# Side-chain swaps in a minibinder against a hydrogenase maturation protease

The starting design is a 73-residue minibinder that lays its first strand along a strand of the target, a hydrogenase maturation protease from Cyanobacteriota. All structures and effects on binding described here are computed, not measured, and may be mistaken.

Target sequence: MKTLVIGYGNTLRGDDGVGYRVAEAIETWDWANVEAYPCHQLTPDLAALLAEQDRVFFVDASQPQNPPSPLVLTRLDLKTAASPTFTGHHSTPMDLLILTQQLYGQSPLAYTLLLPTWAMGYGEDLSPIAERGMRQGLRWLQEWLLTSA

Starting design: QAEEDWALLQPPDGDISNVPKEYYEAYKDIYKALGYKNVVLVPEKNAKELFKLMDDPDVTYKDYQEFAKKVEQ

The two are predicted to dock like this:
């Protein structure tokens, strides 16, 4: 199963970079059927890359809160897609799936994984909360990808 | 509103035995307000079963509801 892991977020804003860090870590696994794509934000040009995949994981930071968010896993389903409104600086995962289907007539199985965060101040360091969430997210993805190999 | 979308909640350390009821109910309410119909806390021991279910192209909303009911008992 050809799998893409897109991890995104601003690595200069503390825990907002945790999704990016997950994709960076997966790059080092060097698994033949898994491509990792760390980036700062989702862009419409990713639709071409999505169209080549059987499965995609979108890995992102949750909003910081107290107590910290749990890991949240969601399966995206095109049949439930509304016309989502773009807000601000990037496309959503659902927007990319819709675009991929429209441009290429196909789309992958798609999932989002939101990781817990604590602080998004200026800086590259992850909080202990985000580091633990990243390790747990990596453990889940590793088990998932090995189970469905 | 996405009737078939759902969110899965798991504590950062993967052990749900220590999750306060108020914490779970608060997040369940947040995601339900966002339109998710099924919000379930999935223990790490149930992760493999969940992944097989999520990768099944024939999986239905009823299948997710049955899984959710099992893991929350």
């Amino acid at each position: 199963m050809k799998t893409l892991v897109i991890g995104y977020g601003n690595t200069l804003r503390g825990d907002d970079g945790v999704g990016y860090r997950v994709a960076e870590a997966i790059e080092t696994w060097d698994w033949a059927n898994v491509e990792a794509y760390p980036c700062h934000q989702l862009t419409p040009d990713l639709a071409a890359l999505l169209a080549e995949q059987d499965r995609v994981f979108f890995v992102d930071a949750s909003q910081p809160q107290n107590p910290p968010s749990p890991l949240v896993l969601t399966r995206l389903d095109l049949k439930t897609a509304a016309s989502p409104t773009f807000t601000g600086h990037h496309s959503t995962p659902m927007d990319l799936l819709i675009l991929t289907q429209q441009l290429y007539g196909q789309s992958p199985l798609a999932y989002t994984l939101l990781l817990p965060t604590w602080a998004m101040g200026y800086g590259e360091d992850l909080s202990p909360i985000a580091e633990r969430g990243m390790r747990q997210g990596l453990r889940w993805l590793q088990e998932w990808l090995l189970t469905s190999a | 509103q996405a009737e078939e979308d759902w969110a899965l909640l798991q504590p950062p350390d993967g052990d749900i035995s220590n999750v306060p009821k108020e914490y779970y109910e608060a997040y369940k309410d947040i995601y339900k307000a966002l339109g998710y119909k099924n919000v379930v806390l999935v223990p790490e021991k149930n992760a493999k079963e969940l992944f097989k279910l999520m990768d099944d192209p024939d999986v239905t909303y009823k299948d997710y509801q049955e899984f959710a009911k099992k893991v929350e008992q």

Binder residues L8 and Q10 pair their backbones with target L73 and L71. The binder's first helix sets Y23 and Y27 against the target loop from Q65 to P70. Its second helix brings F51, M54 and D55 to an aromatic surface formed by target Y111, W140 and W144.

## 1. D55→S

The swap D55→S, in the binder's second helix, leaves predicted affinity about the same. Aspartate forms a salt bridge with target R55 and hydrogen bonds with Y111, W144 and S148, whereas serine keeps only the bond to W144. The lost polar interactions may earn little beyond the cost of displacing water. The starting design remains the baseline, the best design so far.

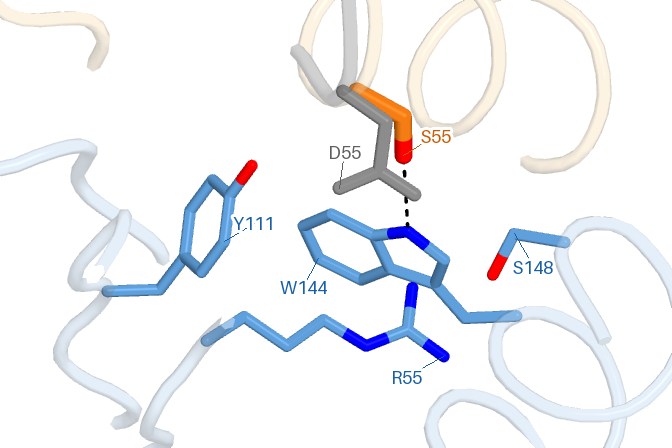
D55→S, with the old side chain in gray, the new one in orange and target R55, Y111, W144 and S148 in blue. The close-ups each come from a single predicted structure, whose polar contacts are dashed; the text counts only contacts that most of the models share.

## 2. I30→Y

In the first helix, I30→Y is predicted to boost binding. Isoleucine has no consistent partner on the target, while the longer tyrosine rests against target Q65 and hydrogen bonds to it. Extra reach and a polar tip probably suit this loop glutamine. Y30 joins the baseline.

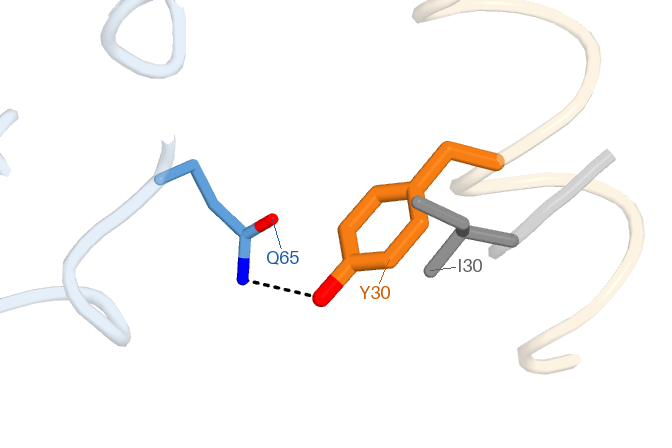
I30→Y beside target Q65.

## 3. P11→W

P11→W is predicted to destabilize the complex severely and is dropped. Proline sits just past the binder's first strand, where its backbone hydrogen bonds to target Q136. The variant cannot be placed reliably, so its contacts are unknown. Proline may hold the loop in a shape that bulky, less constrained tryptophan cannot maintain.

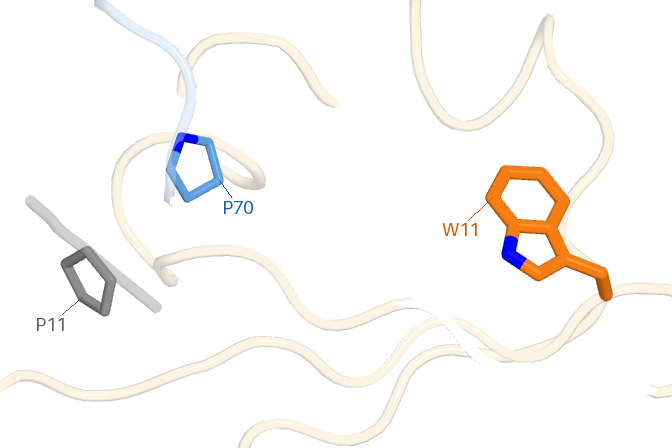
P11→W laid onto the earlier design's pose, near target P70.

## 4. L8→P

With L8→P, predicted affinity falls sharply, and the baseline keeps leucine. L8 belongs to the binder strand and shares a backbone hydrogen bond with target L73. The variant has no dependable binding geometry. Proline lacks an amide hydrogen and fits poorly within strands, so disrupted pairing is a likely cause.

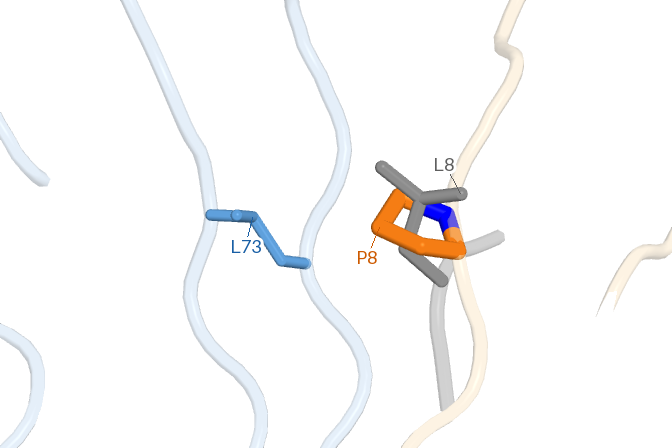
L8→P next to target L73.

## 5. M54→I

The M54→I variant is expected to be a weaker binder. From the second helix, methionine reaches target L73, T74, R75, Y111 and W144. Isoleucine retains the backbone hydrogen bonds to R75 and Y111, but fits closely against only the two aromatics. Its shorter, β-branched side chain seems unable to span the site, and M54 stays.

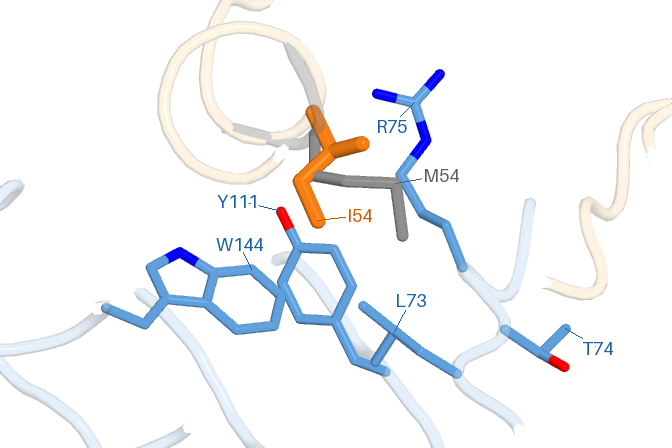
M54→I among target L73, T74, R75, Y111 and W144.

## 6. Y27→I

The predicted effect of Y27→I, in the first helix, is neutral. Tyrosine lies along target P67 through P70 and hydrogen bonds to the backbone of P67 and S69, while isoleucine meets only P70. The contacts do not explain why so much can be lost at no clear cost, though nonpolar contact with P70 may suffice. The baseline is unchanged.

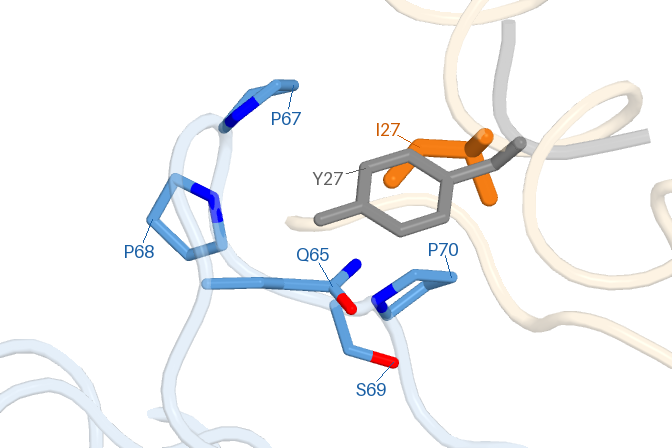
Y27→I against target Q65 and P67 through P70.

## 7. W6→A + L8→P + Q10→I + G14→P

Together, W6→A + L8→P + Q10→I + G14→P are predicted to diminish binding greatly, and none is kept. In the baseline, binder L8 and Q10 pair with the target strand, and Q10 also meets target Q136 and W140. Binder W6 and G14 make only glancing contact. The variant has no trustworthy placement. L8→P was very damaging alone and could account for this, leaving the other swaps unresolved.

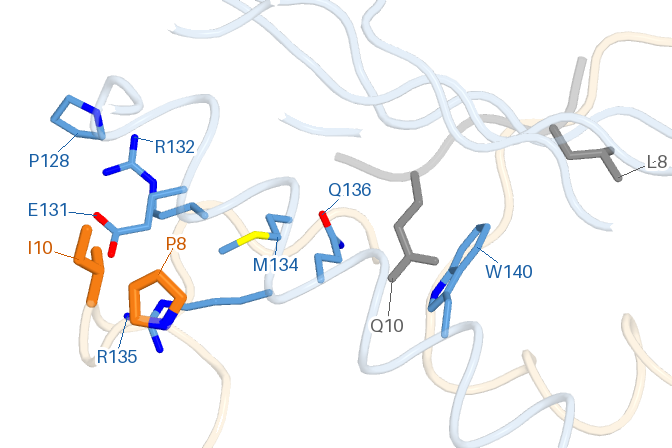
Q10→I and L8→P laid onto the earlier design's pose, with target residues including R132, Q136 and W140.

## 8. E3→L + E4→D + P12→L + Y64→F

The combination E3→L + E4→D + P12→L + Y64→F is expected to make a much stronger binder. Where glutamate had no lasting contact, L3 lies against target R75 and D77 and forms a backbone hydrogen bond to D77. Position 4, previously marginal, now pairs its backbone with target R75, and binder W6 adds a backbone bond to target T74.

At the other end of the binder strand, L12 settles against target P116, I129 and R132, where proline only skimmed the surface. F64, like the tyrosine before it, hardly reaches target R75. Longer backbone pairing and added nonpolar contact plausibly both help, but no swap is isolated. All four enter the baseline.

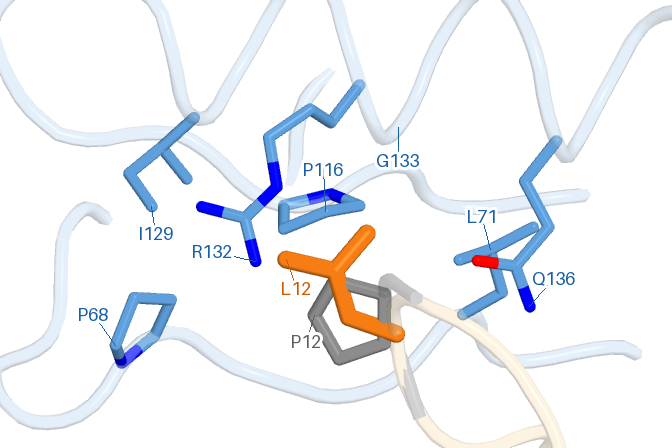
P12→L with surrounding target residues, including P116, I129 and R132.

## 9. L3→V

Predicted affinity falls with L3→V, in the binder's N-terminal loop. Valine still touches target D77 but gives up the backbone hydrogen bond to it and the contact with R75. Binder W6 loses its bond to target T74, and binder D4 comes close to the like-charged target D77. Leucine's length appears to help seat this segment, and it is retained.

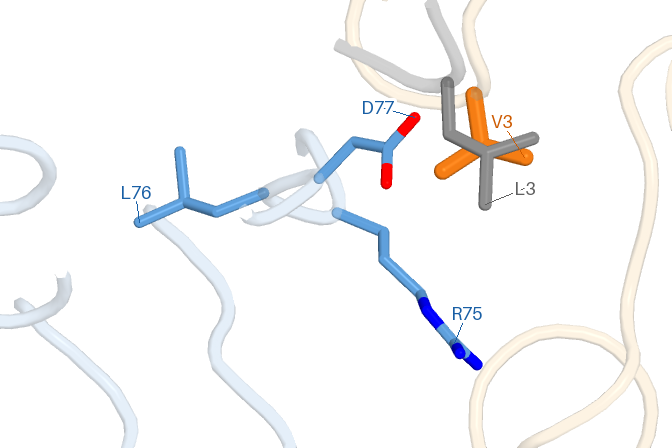
L3→V beside target R75, L76 and D77.

## 10. Y36→K

Y36→K, in the loop after the first helix, makes no appreciable difference to predicted binding. The ring's contact with target T74 gives way to a hydrogen bond from lysine to the same residue. Threonine has both a methyl and a hydroxyl group, which may let it accept either partner. The baseline keeps Y36.

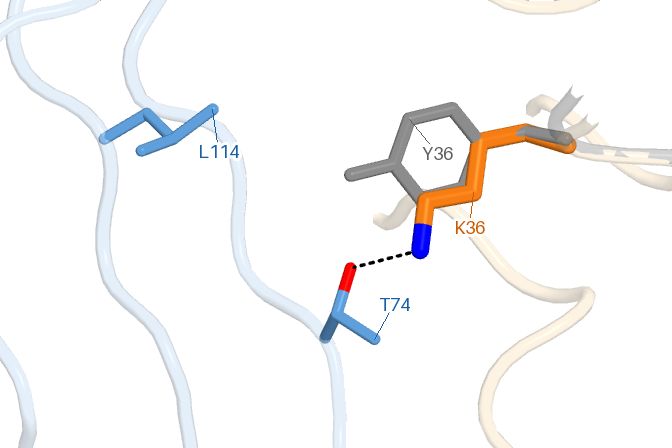
Y36→K near target T74 and L114.

## 11. M54→H

The predicted effect of M54→H is strongly negative, so methionine stays. Histidine remains against target Y111 and W144 but loses L73, T74 and R75, along with the backbone hydrogen bonds. Binder L3 also lets go of target R75 and D77. A rigid, polar ring seems poorly suited to a site that flexible, nonpolar methionine fills.

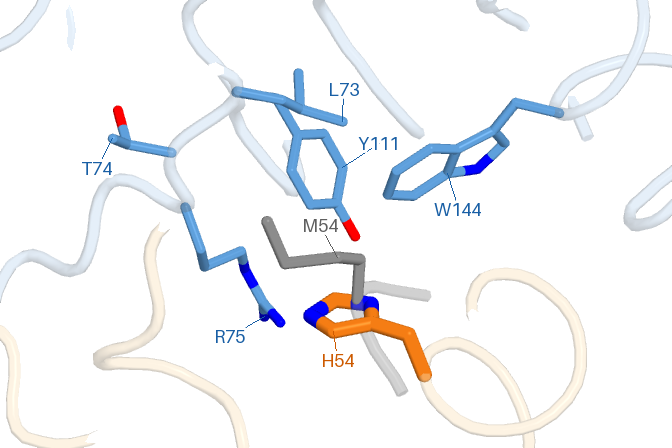
M54→H with target L73, T74, R75, Y111 and W144.

## 12. Y27→D

Y27→D is predicted to diminish binding and is set aside. Aspartate keeps none of tyrosine's contacts with the target loop, and binder Y23 and Y31 lose hydrogen bonds to target P68 and S69. Since isoleucine was tolerated, this proline-rich loop probably needs a hydrophobic partner, though not necessarily an aromatic one.

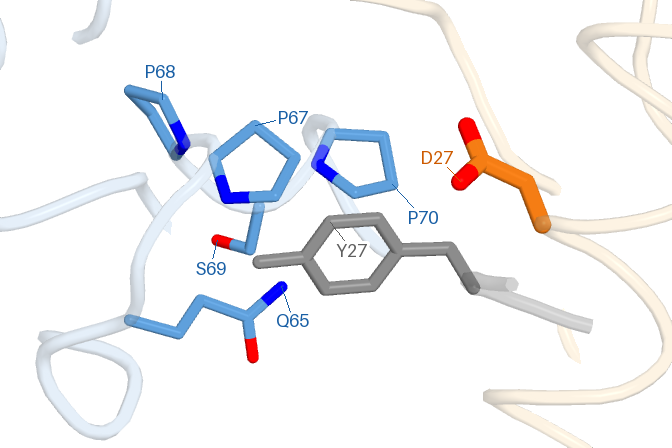
Y27→D facing target Q65 and P67 through P70.

## 13. A2→R + L3→S + Y27→R + F51→R

With A2→R + L3→S + Y27→R + F51→R, the design is expected to be a far weaker binder. Neither R2 nor S3 holds onto the target, so the grip of L3 on target R75 and D77 is gone. Binder R27 hydrogen bonds to target Q65 and touches P70, covering less of the loop than tyrosine. Binder R51 stays against target W140 and W144 and forms a salt bridge with E143. The loss of hydrophobic side chains may outweigh that bridge, but the cost cannot be apportioned. The baseline stands.

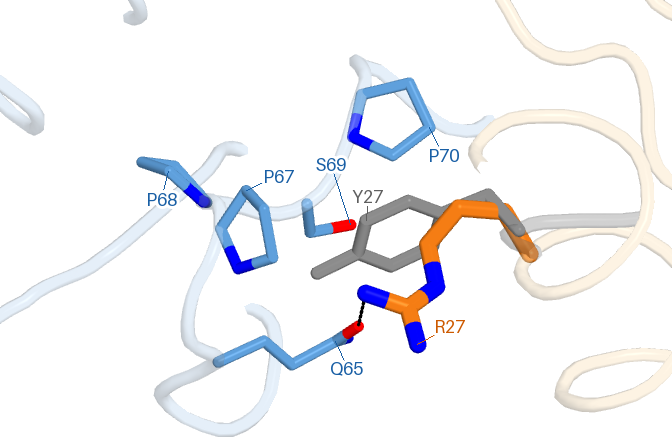
Y27→R alongside target Q65 and P67 through P70.

## 14. F64→D

In the third helix, F64→D is predicted to destabilize the complex greatly. Phenylalanine only grazes target R75 and aspartate has no persistent partner, so direct contact explains little. However, binder L3, D4 and W6 all lose their backbone hydrogen bonds to the target. F64 may support the binder's own fold and thereby position the N-terminal segment. It is kept.

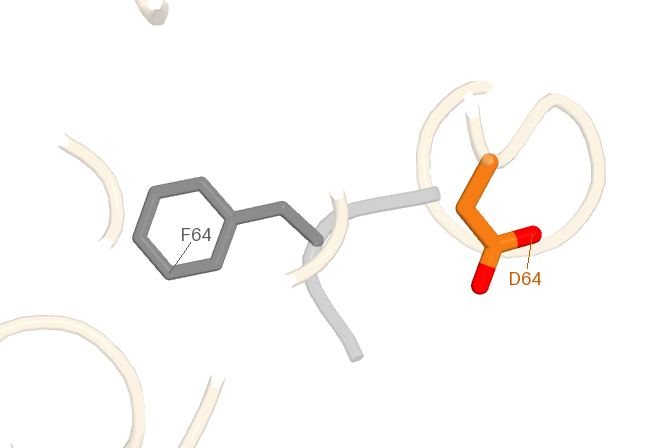
F64→D, with the old binder laid onto the new pose and no target residue close enough to draw.

## 15. L3→E + D13→F + L50→P + F51→I

Predicted affinity falls steeply with L3→E + D13→F + L50→P + F51→I, and the set is discarded. In the baseline, L3 meets target R75 and D77, D13 forms a salt bridge with target R132, L50 touches target L73, and F51 lies on target W140, E143 and W144. No reliable arrangement emerges for the variant. Proline could break the second helix and glutamate could repel target D77, but neither idea is tested separately.

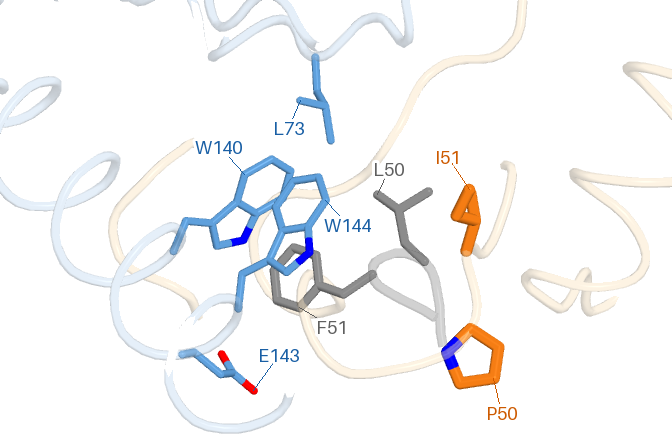
F51→I and L50→P laid onto the earlier design's pose, with target L73, W140, E143 and W144.

## 16. L41→Y

L41→Y, in the binder's second strand, is predicted to stabilize the complex. Leucine makes no sustained contact, whereas tyrosine reaches target P70. Elsewhere, binder L12 gains target P68, and binder V59 loses target R75. Aromatic rings often stack well on proline, which may explain the gain. Y41 is carried into the baseline.

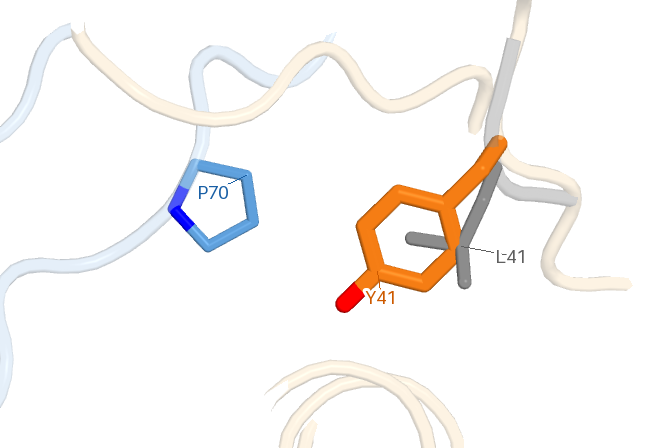
L41→Y beside target P70.

## 17. M54→L

The M54→L variant is expected to bind about as well as the baseline. Leucine preserves the contacts with target L73, R75 and W144 and the backbone hydrogen bonds to R75 and Y111, although it no longer nestles against Y111. Unlike isoleucine and histidine, it still reaches L73, suggesting that bridging the target's strand and helix is what matters. M54 remains in place.

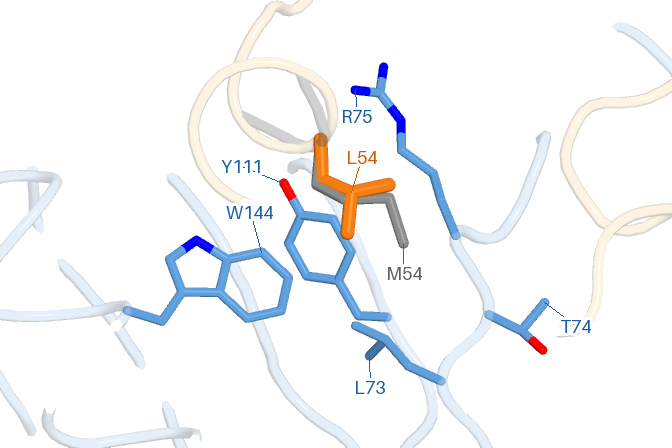
M54→L amid target L73, T74, R75, Y111 and W144.

## 18. L9→Y

For L9→Y, in the first strand, the predicted effect is large and negative. Tyrosine touches target P70 and V72 just as leucine does, while binder L12 and D13 lose close contact with target P68 and R132. Polar contacts appear elsewhere, so the contacts alone do not explain the size of the drop. The larger ring may crowd a snug site, and L9 is retained.

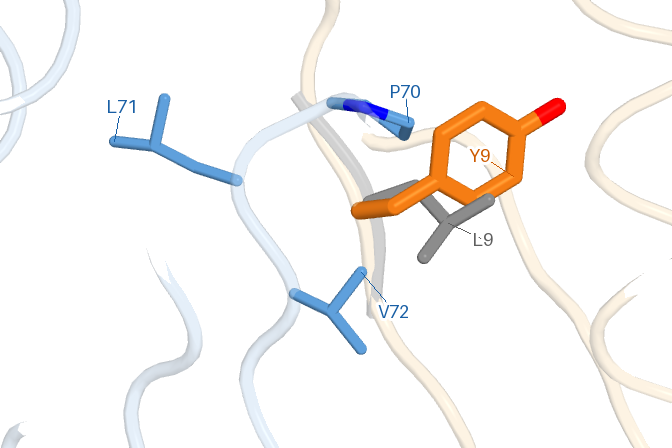
L9→Y next to target P70, L71 and V72.

## 19. A47→K

A47→K, in the second helix, leaves predicted affinity essentially level. Alanine scarcely reaches the target, whereas lysine lies along target W140 and forms a salt bridge with E143. Binder E44 also ends up near that glutamate, and their repulsion may offset the gain. The swap is not adopted.

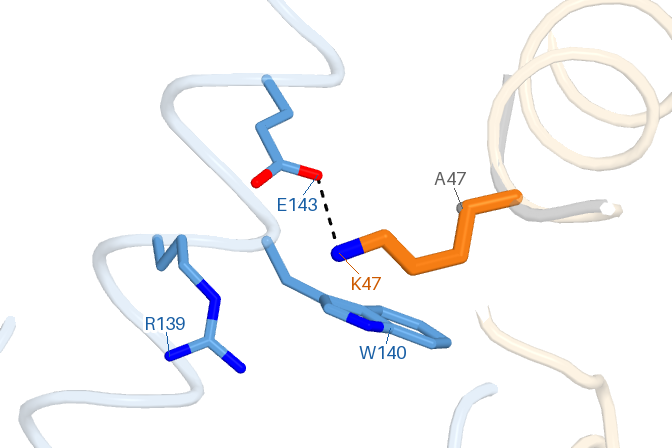
A47→K near target R139, W140 and E143.

## The final design and what the target favors

The best design overall is the baseline from step 16, which is expected to be a much stronger binder than the start and has a confidently modelled interface.

Final design: QALDDWALLQPLDGDISNVPKEYYEAYKDYYKALGYKNVVYVPEKNAKELFKLMDDPDVTYKDFQEFAKKVEQ

It carries E3→L + E4→D + P12→L + I30→Y + L41→Y + Y64→F.

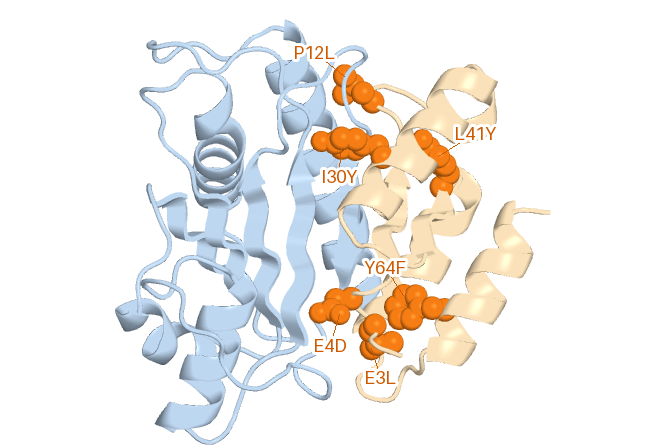
The final complex, with the target in pale blue, the binder in pale orange and side chains that differ from the start as orange spheres.

The predictions favor a binder whose backbone follows the target from L71 to D77, bonding through binder positions 3, 4, 6, 8 and 10. Along this stretch they prefer leucine to valine at 3, leucine to tyrosine at 9, and proline to tryptophan at 11. Leucine at 12 adds nonpolar contact near target I129, although its benefit is seen only in combination.

Against the target's proline-rich loop, they favor a hydrophobic residue at binder position 27, either tyrosine or isoleucine, and tyrosines at 30 and 41 to reach target Q65 and P70. Binder position 54 calls for methionine or leucine, nonpolar side chains that span target L73 and W144. Binder F51 covers the target's tryptophans, though it is never varied alone, and F64 seems to give indirect support.

The swaps to avoid, by these predictions, are proline in the paired strand, added bulk at 9 or 11, isoleucine or histidine at 54, and aspartate at 27 or 64. Binder positions 36, 47 and 55 tolerate the polar swaps tried, and gaining or losing a salt bridge at the latter two barely shifts predicted affinity.